# Mutations in a minibinder against a Novosphingobium VRR-NUC domain-containing protein

The target was a VRR-NUC domain-containing protein from Novosphingobium.

Target sequence: MTTWADLETRLDADPLFFVQKPDGLKHLSEDERCKTLVKLVHQLAPQAEIAHVKNEGRHNHAKAKTLGVVTGHGDYIVTWPKCGTAFVEMKGYSAAGRPGELSQAQVDWANRKFMMGFPVACFFCPHAAFEWLVSQGMPVIGRIAA

Starting binder sequence: QTRAERVFDEFKAILYEIAFERRTRLSKENSKVYLRFVYDADQGVKNAEETAREAAKGFSKEQKEVLELLIEAFRQN

The two are predicted to dock like this:
Amino acid sequence: MTTWADLETRLDADPLFFVQKPDGLKHLSEDERCKTLVKLVHQLAPQAEIAHVKNEGRHNHAKAKTLGVVTGHGDYIVTWPKCGTAFVEMKGYSAAGRPGELSQAQVDWANRKFMMGFPVACFFCPHAAFEWLVSQGMPVIGRIAA
Amino acid sequence: QTRAERVFDEFKAILYEIAFERRTRLSKENSKVYLRFVYDADQGVKNAEETAREAAKGFSKEQKEVLELLIEAFRQN
Repeated sequence: MTTWADLETRLDADPLFFVQKPDGLKHLSEDERCKTLVKLVHQLAPQAEIAHVKNEGRHNHAKAKTLGVVTGHGDYIVTWPKCGTAFVEMKGYSAAGRPGELSQAQVDWANRKFMMGFPVACFFCPHAAFEWLVSQGMPVIGRIAA
Repeated sequence: QTRAERVFDEFKAILYEIAFERRTRLSKENSKVYLRFVYDADQGVKNAEETAREAAKGFSKEQKEVLELLIEAFRQN
């Protein structure tokens, strides 16, 4: 039986944005998937820019916080002309074959971006992430070579 | 799938669809009102629409439009 309190708790804690389920391709690490996504954007979406946000979370010194280091910041920012912006978190499988999961900090950060009206989503499959970016307005090369 | 899971998934699907088209800035308070509406509507509460509109009276025009789209989605069922 569902109570309102249960749903209220989920609203505070659960992803409000799209999270792709693990795809079972246990040999593909997060790094490999990220490299594929970056390559797809560079090759097929030359008007867009994809940037990895460096995470320095090994030490959460008060000084790092004063410099604007944000816990849970998504891995990738993708931008394109006419104010296009989207945030992508990539996940993959560990060496032990376990699928990556979003930390609560990552969920909280992405939920805030969702509530601001930014496109934000989490993917295992880099091709799905690329197609999602296109659906969000990222321009892809047309028939330039034709 | 539990009822809570279904209600929350339905809430997310509708809200994501609406927010994608409108890129509307939402607060936590907005989301509570929207989720409460979906919860009440799923239970067949007869005054769910009136209650949600009253709760949303201080919302922006765009935030109220999100509520109306949620209400319309549930009237189709």

All structures were predicted, and the binding outcomes were computed from them rather than measured.

## Step 1: R to M at position 25 and Y to N at position 39

The variant with R to M at position 25 and Y to N at position 39 was predicted to bind far worse than the starting baseline. Binder R25 had rested against target M116, and binder Y39 against target T3, W4 and L7. The variant could not be placed reliably. Losing the aromatic ring may have mattered, but neither mutation was tested alone.

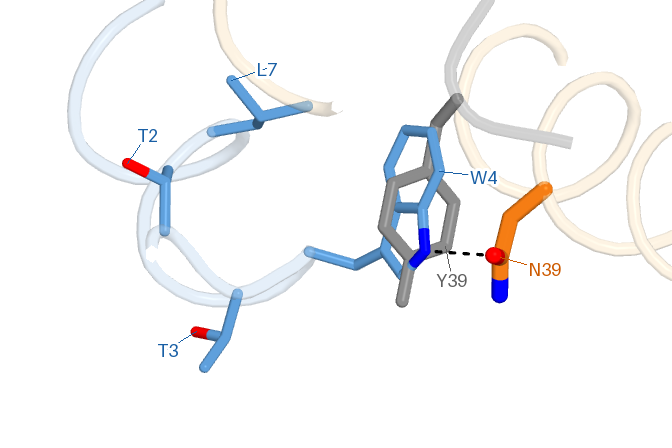
Y to N at position 39, with the old side chain gray, the new one orange, and target T2, T3, W4 and L7 blue. Throughout, dashed lines are the polar contacts of just the one model drawn; a bond that most other predictions lack is treated as absent in the text.

## Step 2: E to D at position 5

Here E to D at position 5 raised predicted binding. In the binder's first helix, E5 had only grazed target R10, whereas D5 formed a salt bridge with it. The shorter side chain probably positioned its carboxylate better. Binder F8 also gained contact with target L16, and this design became the baseline.

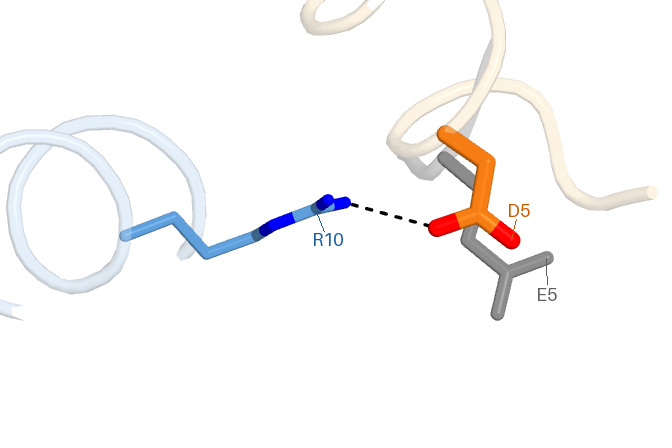
E to D at position 5, with target R10.

## Step 3: S to T at position 31

S to T at position 31 seemed to leave predicted affinity intact. In the second helix, T31 kept the serine's contact with target L11 and also reached M115. Elsewhere, binder F20 met target W132, but binder F8 and Y16 lost target L16 and F114, respectively. These changes may have cancelled out, and the mutation was not kept.

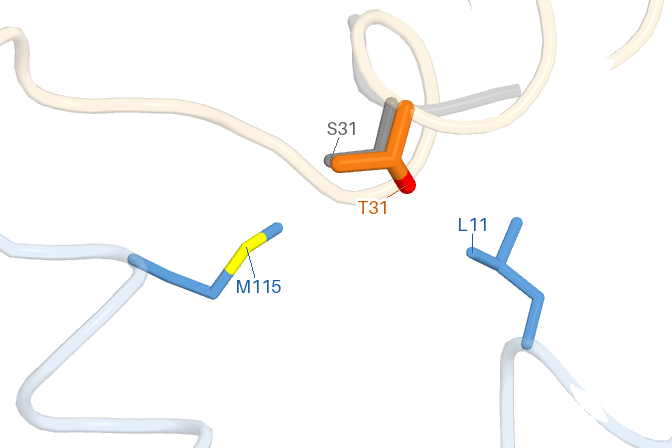
S to T at position 31, with target L11 and M115.

## Step 4: K to N at position 32

With K to N at position 32, the binder was expected to bind far worse. Binder K32 had formed a salt bridge with target E8, which a short, neutral asparagine cannot reproduce. No dependable complex was obtained, suggesting that this charge pair helped locate the second helix.

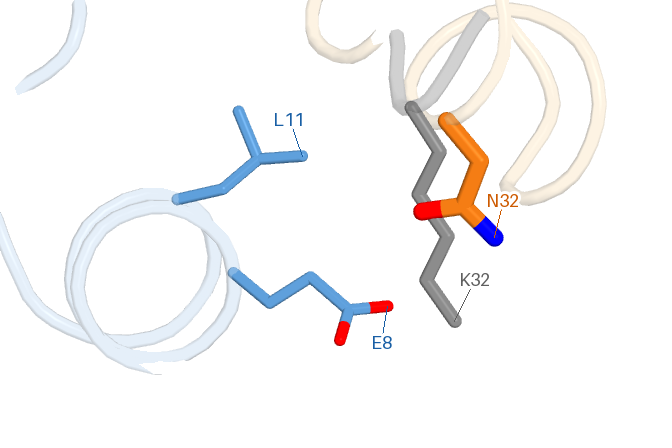
K to N at position 32, overlaid on the earlier pose, with target E8 and L11.

## Step 5: L to R at position 15 and L to K at position 26

With L to R at position 15 and L to K at position 26, predicted binding went down sharply. Binder L15 had touched target F114, while binder L26 had met target M115 through packing and a backbone hydrogen bond. The variant's placement was uncertain. Charged side chains probably suited these nonpolar partners poorly, although their effects were not separated.

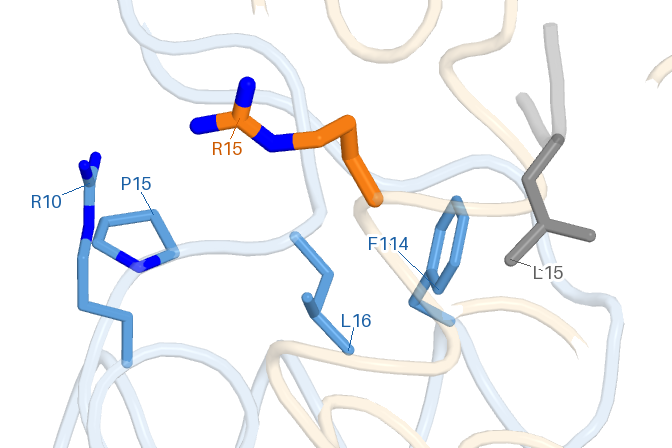
L to R at position 15, overlaid on the earlier pose, with target R10, P15, L16 and F114.

## Step 6: D to F at position 5 and S to A at position 31

The variant combining D to F at position 5 and S to A at position 31 was modelled as binding less strongly than the baseline. Binder F5 lay against target T2, L7 and R10 but gave up the salt bridge, and binder A31 scarcely reached target L11. The binder shifted, and a new salt bridge from its D9 to target R10 apparently did not compensate.

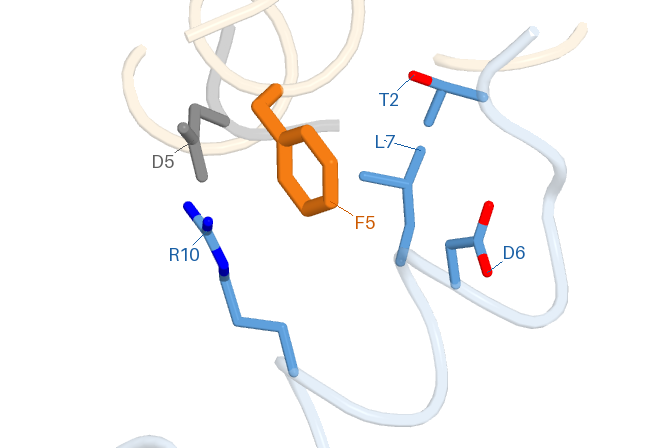
D to F at position 5, with the old binder overlaid on the new pose, beside target T2, D6, L7 and R10.

## Step 7: L to F at position 15

For L to F at position 15, the predicted interface was worse. Both side chains contacted target F114, but binder F8 and K12 lost their packing against target L16. The larger ring may have disturbed the seating of the first helix.

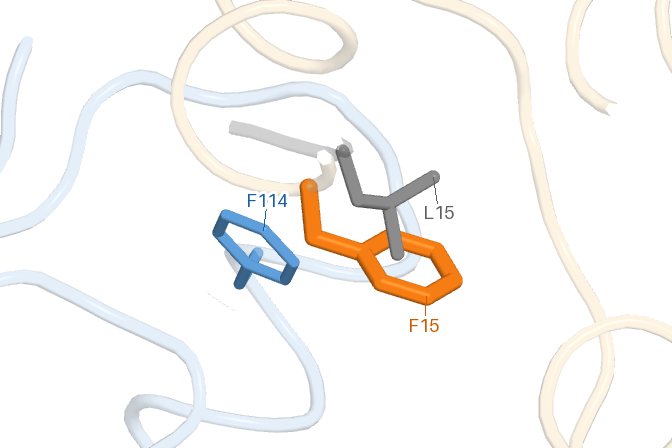
L to F at position 15, with target F114.

## Step 8: A to Y at position 4

Here A to Y at position 4 lowered computed binding. Binder Y4 still touched target T2 but lacked alanine's backbone hydrogen bond to it. The binder moved, perhaps to accommodate the ring. Its Y39 gained a hydrogen bond to the target W4 backbone, while its L15 and L26 lost packing against target F114 and M115, respectively.

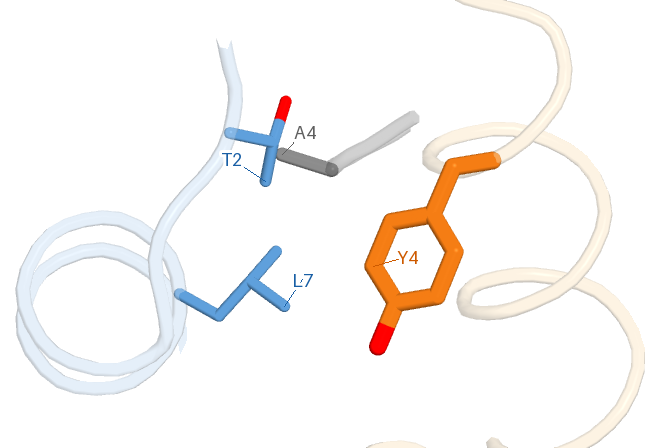
A to Y at position 4, with the old binder overlaid on the new pose, beside target T2 and L7.

## Step 9: R to K at position 23

R to K at position 23 appeared to leave modelled affinity about the same. In the binder's loop, R23 had leaned on target P119, whereas K23 only brushed target G117. The lost contact therefore seemed to contribute little. The baseline kept arginine.

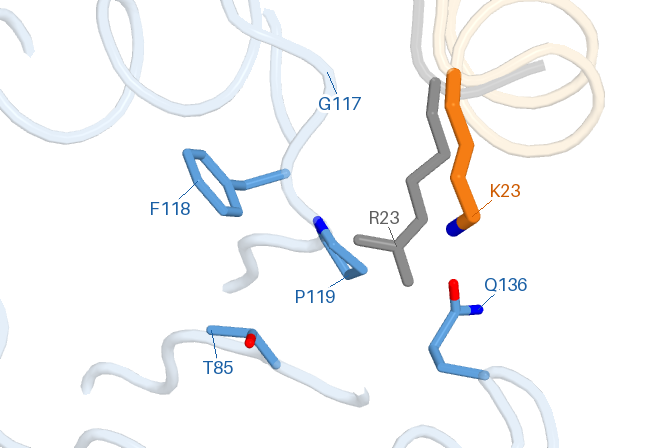
R to K at position 23, with target T85, G117, F118, P119 and Q136.

## Step 10: K to W at position 12

With K to W at position 12, the binder was predicted to bind far worse. Binder K12 had hydrogen-bonded to the backbone of target P15 and lain along target L16. The variant found no convincing placement, possibly because a rigid indole could not fit where the flexible lysine had.

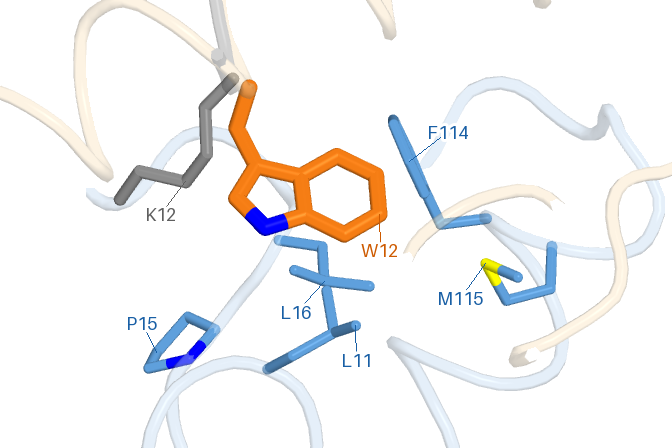
K to W at position 12, overlaid on the earlier pose, with target L11, P15, L16, F114 and M115.

## Step 11: S to L at position 31

With S to L at position 31, predicted binding went up. Binder S31 had contacted target L11, and leucine also reached target M115. Threonine had touched both without benefit, so leucine's larger nonpolar surface probably filled the space better. Binder Y16 exchanged target F114 for F18, and binder F8 and K12 lost target L16. This design became the baseline.

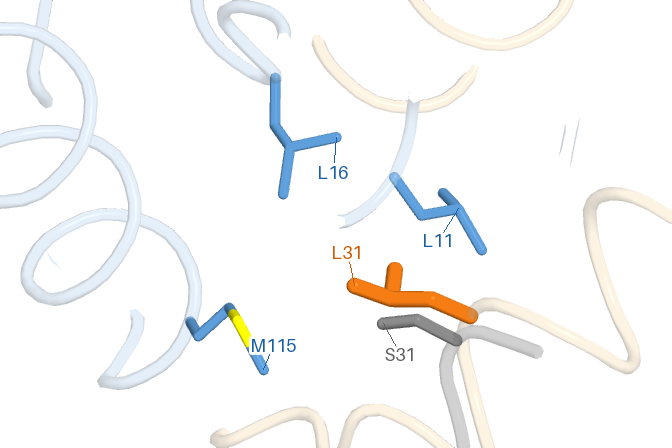
S to L at position 31, with target L11, L16 and M115.

## Step 12: L to N at position 35

The variant with L to N at position 35 was computed to bind much less strongly than the baseline. Binder L35 had nestled among target W4, L7 and L11, but N35 no longer reached L7. The binder shifted, and its V7, F8 and F11 lost contacts. A polar amide probably suited this hydrophobic patch poorly.

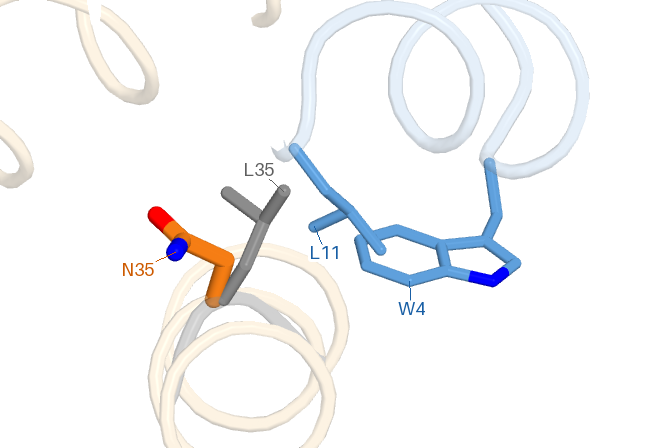
L to N at position 35, with the old binder overlaid on the new pose, beside target W4 and L11.

## Step 13: L to F at position 35

For L to F at position 35, the predicted interface was far worse. Like asparagine, phenylalanine kept target W4 and L11 but lost L7, and the binder shifted with the same first-helix losses. Hydrophobicity alone thus seemed insufficient, and leucine's size and shape probably mattered.

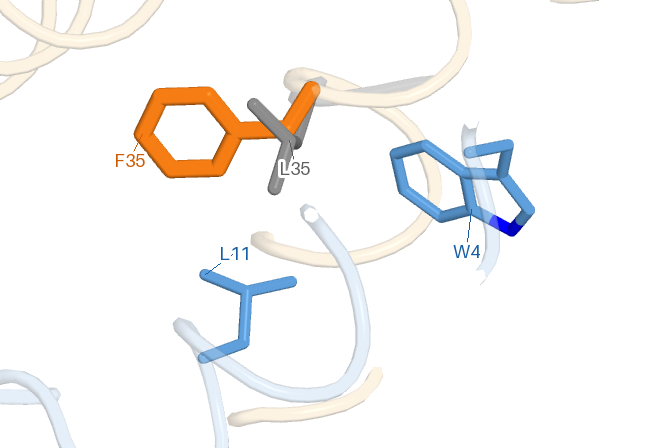
L to F at position 35, with the old binder overlaid on the new pose, beside target W4 and L11.

## Step 14: R to Q at position 36

Here R to Q at position 36 lowered predicted binding. Both residues touched target W4, but the binder moved and its V7, F8 and F11 again lost contacts. Arginine may have offered the tryptophan a cation–π interaction that neutral glutamine could not.

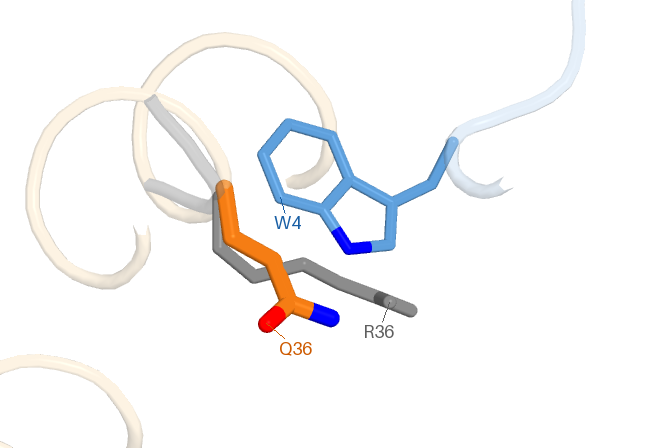
R to Q at position 36, with the old binder overlaid on the new pose, beside target W4.

## Step 15: A to S at position 4 and R to L at position 23

A to S at position 4 with R to L at position 23 seemed to diminish modelled affinity. Binder S4 replaced packing against target L7 with hydrogen bonds to target D6 and R10. Binder L23 still touched target P119 but lacked arginine's hydrogen bond to the target Q136 backbone. Either mutation could have been responsible.

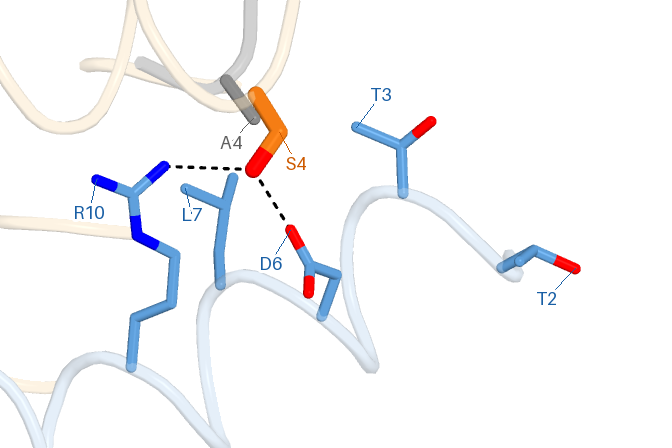
A to S at position 4, with target T2, T3, D6, L7 and R10.

## Step 16: A to K at position 19 and V to E at position 45

With A to K at position 19 and V to E at position 45, computed binding rose. Binder A19 had touched target F114, but K19 made no lasting target contact, nor did either residue at position 45. Binder Y16 traded its hydrogen bond to target W132 for bonds to the backbone of target F17 and F18. This may have helped, although the contacts did not explain how either mutation acted. Both entered the baseline.

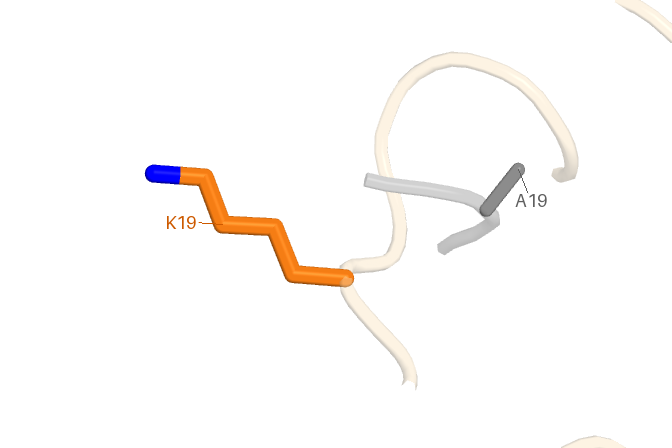
A to K at position 19, with the old binder overlaid on the new pose and no target residue close enough to draw.

## Step 17: V to I at position 7

The variant with V to I at position 7 was predicted to bind about as strongly as the baseline. Both side chains rested against target L7, and the extra carbon found no new partner. Valine was retained.

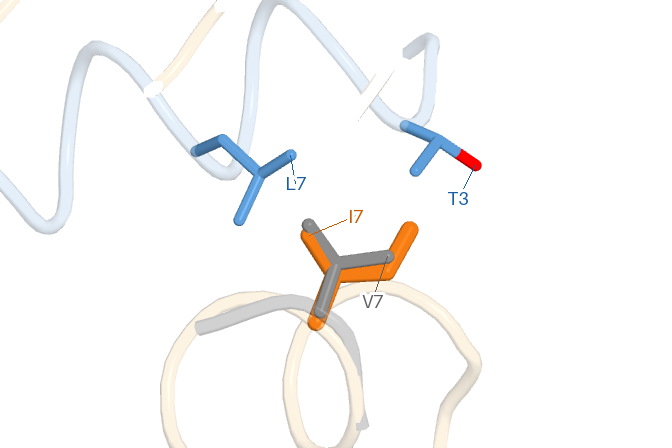
V to I at position 7, with target T3 and L7.

## Step 18: F to H at position 8

With F to H at position 8, the binder was expected to bind less strongly than the baseline. Binder F8 had spanned target L7, R10, L11 and D14, whereas H8 kept only R10 and D14. Binder K32 also lost its salt bridge to target E8. The smaller, more polar ring probably covered the leucines poorly, and phenylalanine was retained.

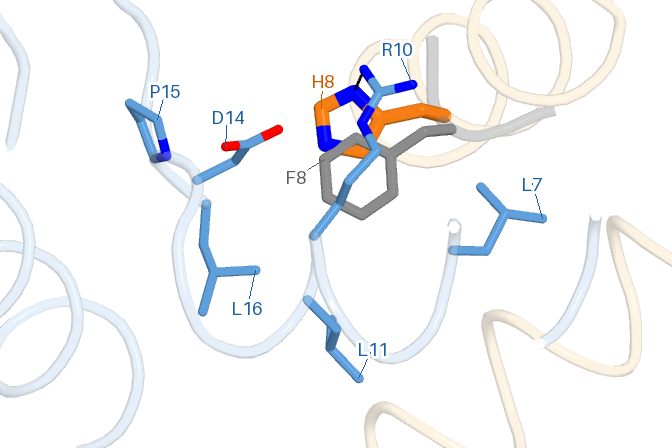
F to H at position 8, with target L7, R10, L11, D14, P15 and L16.

## Final design and target preferences

The best design carried E to D at position 5, A to K at position 19, S to L at position 31 and V to E at position 45. Its interface was confidently modelled, and its predicted binding was far better than at the start.

Final sequence: QTRADRVFDEFKAILYEIKFERRTRLSKENLKVYLRFVYDADQGEKNAEETAREAAKGFSKEQKEVLELLIEAFRQN

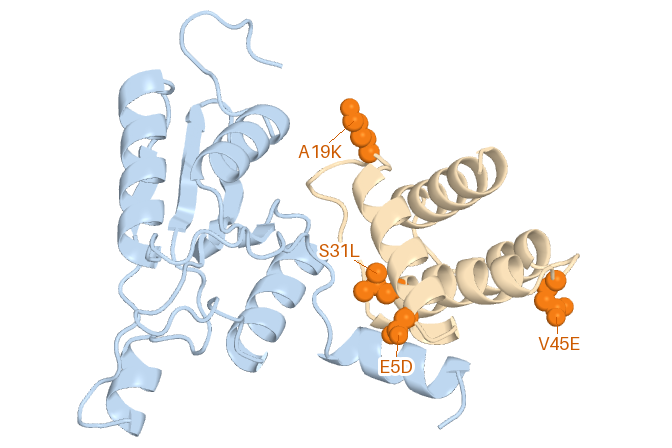
The final complex, with the target pale blue, the binder pale orange and the mutated side chains as orange spheres.

The predictions favored close nonpolar packing over target W4, L7, L11 and M115, supplied by binder F8, F11, L31, L35 and Y39, with valine or isoleucine at position 7. Around this patch they favored complementary charges, pairing binder D5, K28 and K32 with target R10, D12 and E8, respectively, and placing binder R36 against target W4. Binder K12, Y16 and L26 added hydrogen bonds to the target backbone. The roles of binder F11, Y16 and K28 rested on contacts alone, and L26 and Y39 were never mutated singly.

The predictions argued against large aromatic residues at binder positions 4, 12, 15 and 35, polar replacements at 8 and 35, and loss of positive charge at 32 or 36.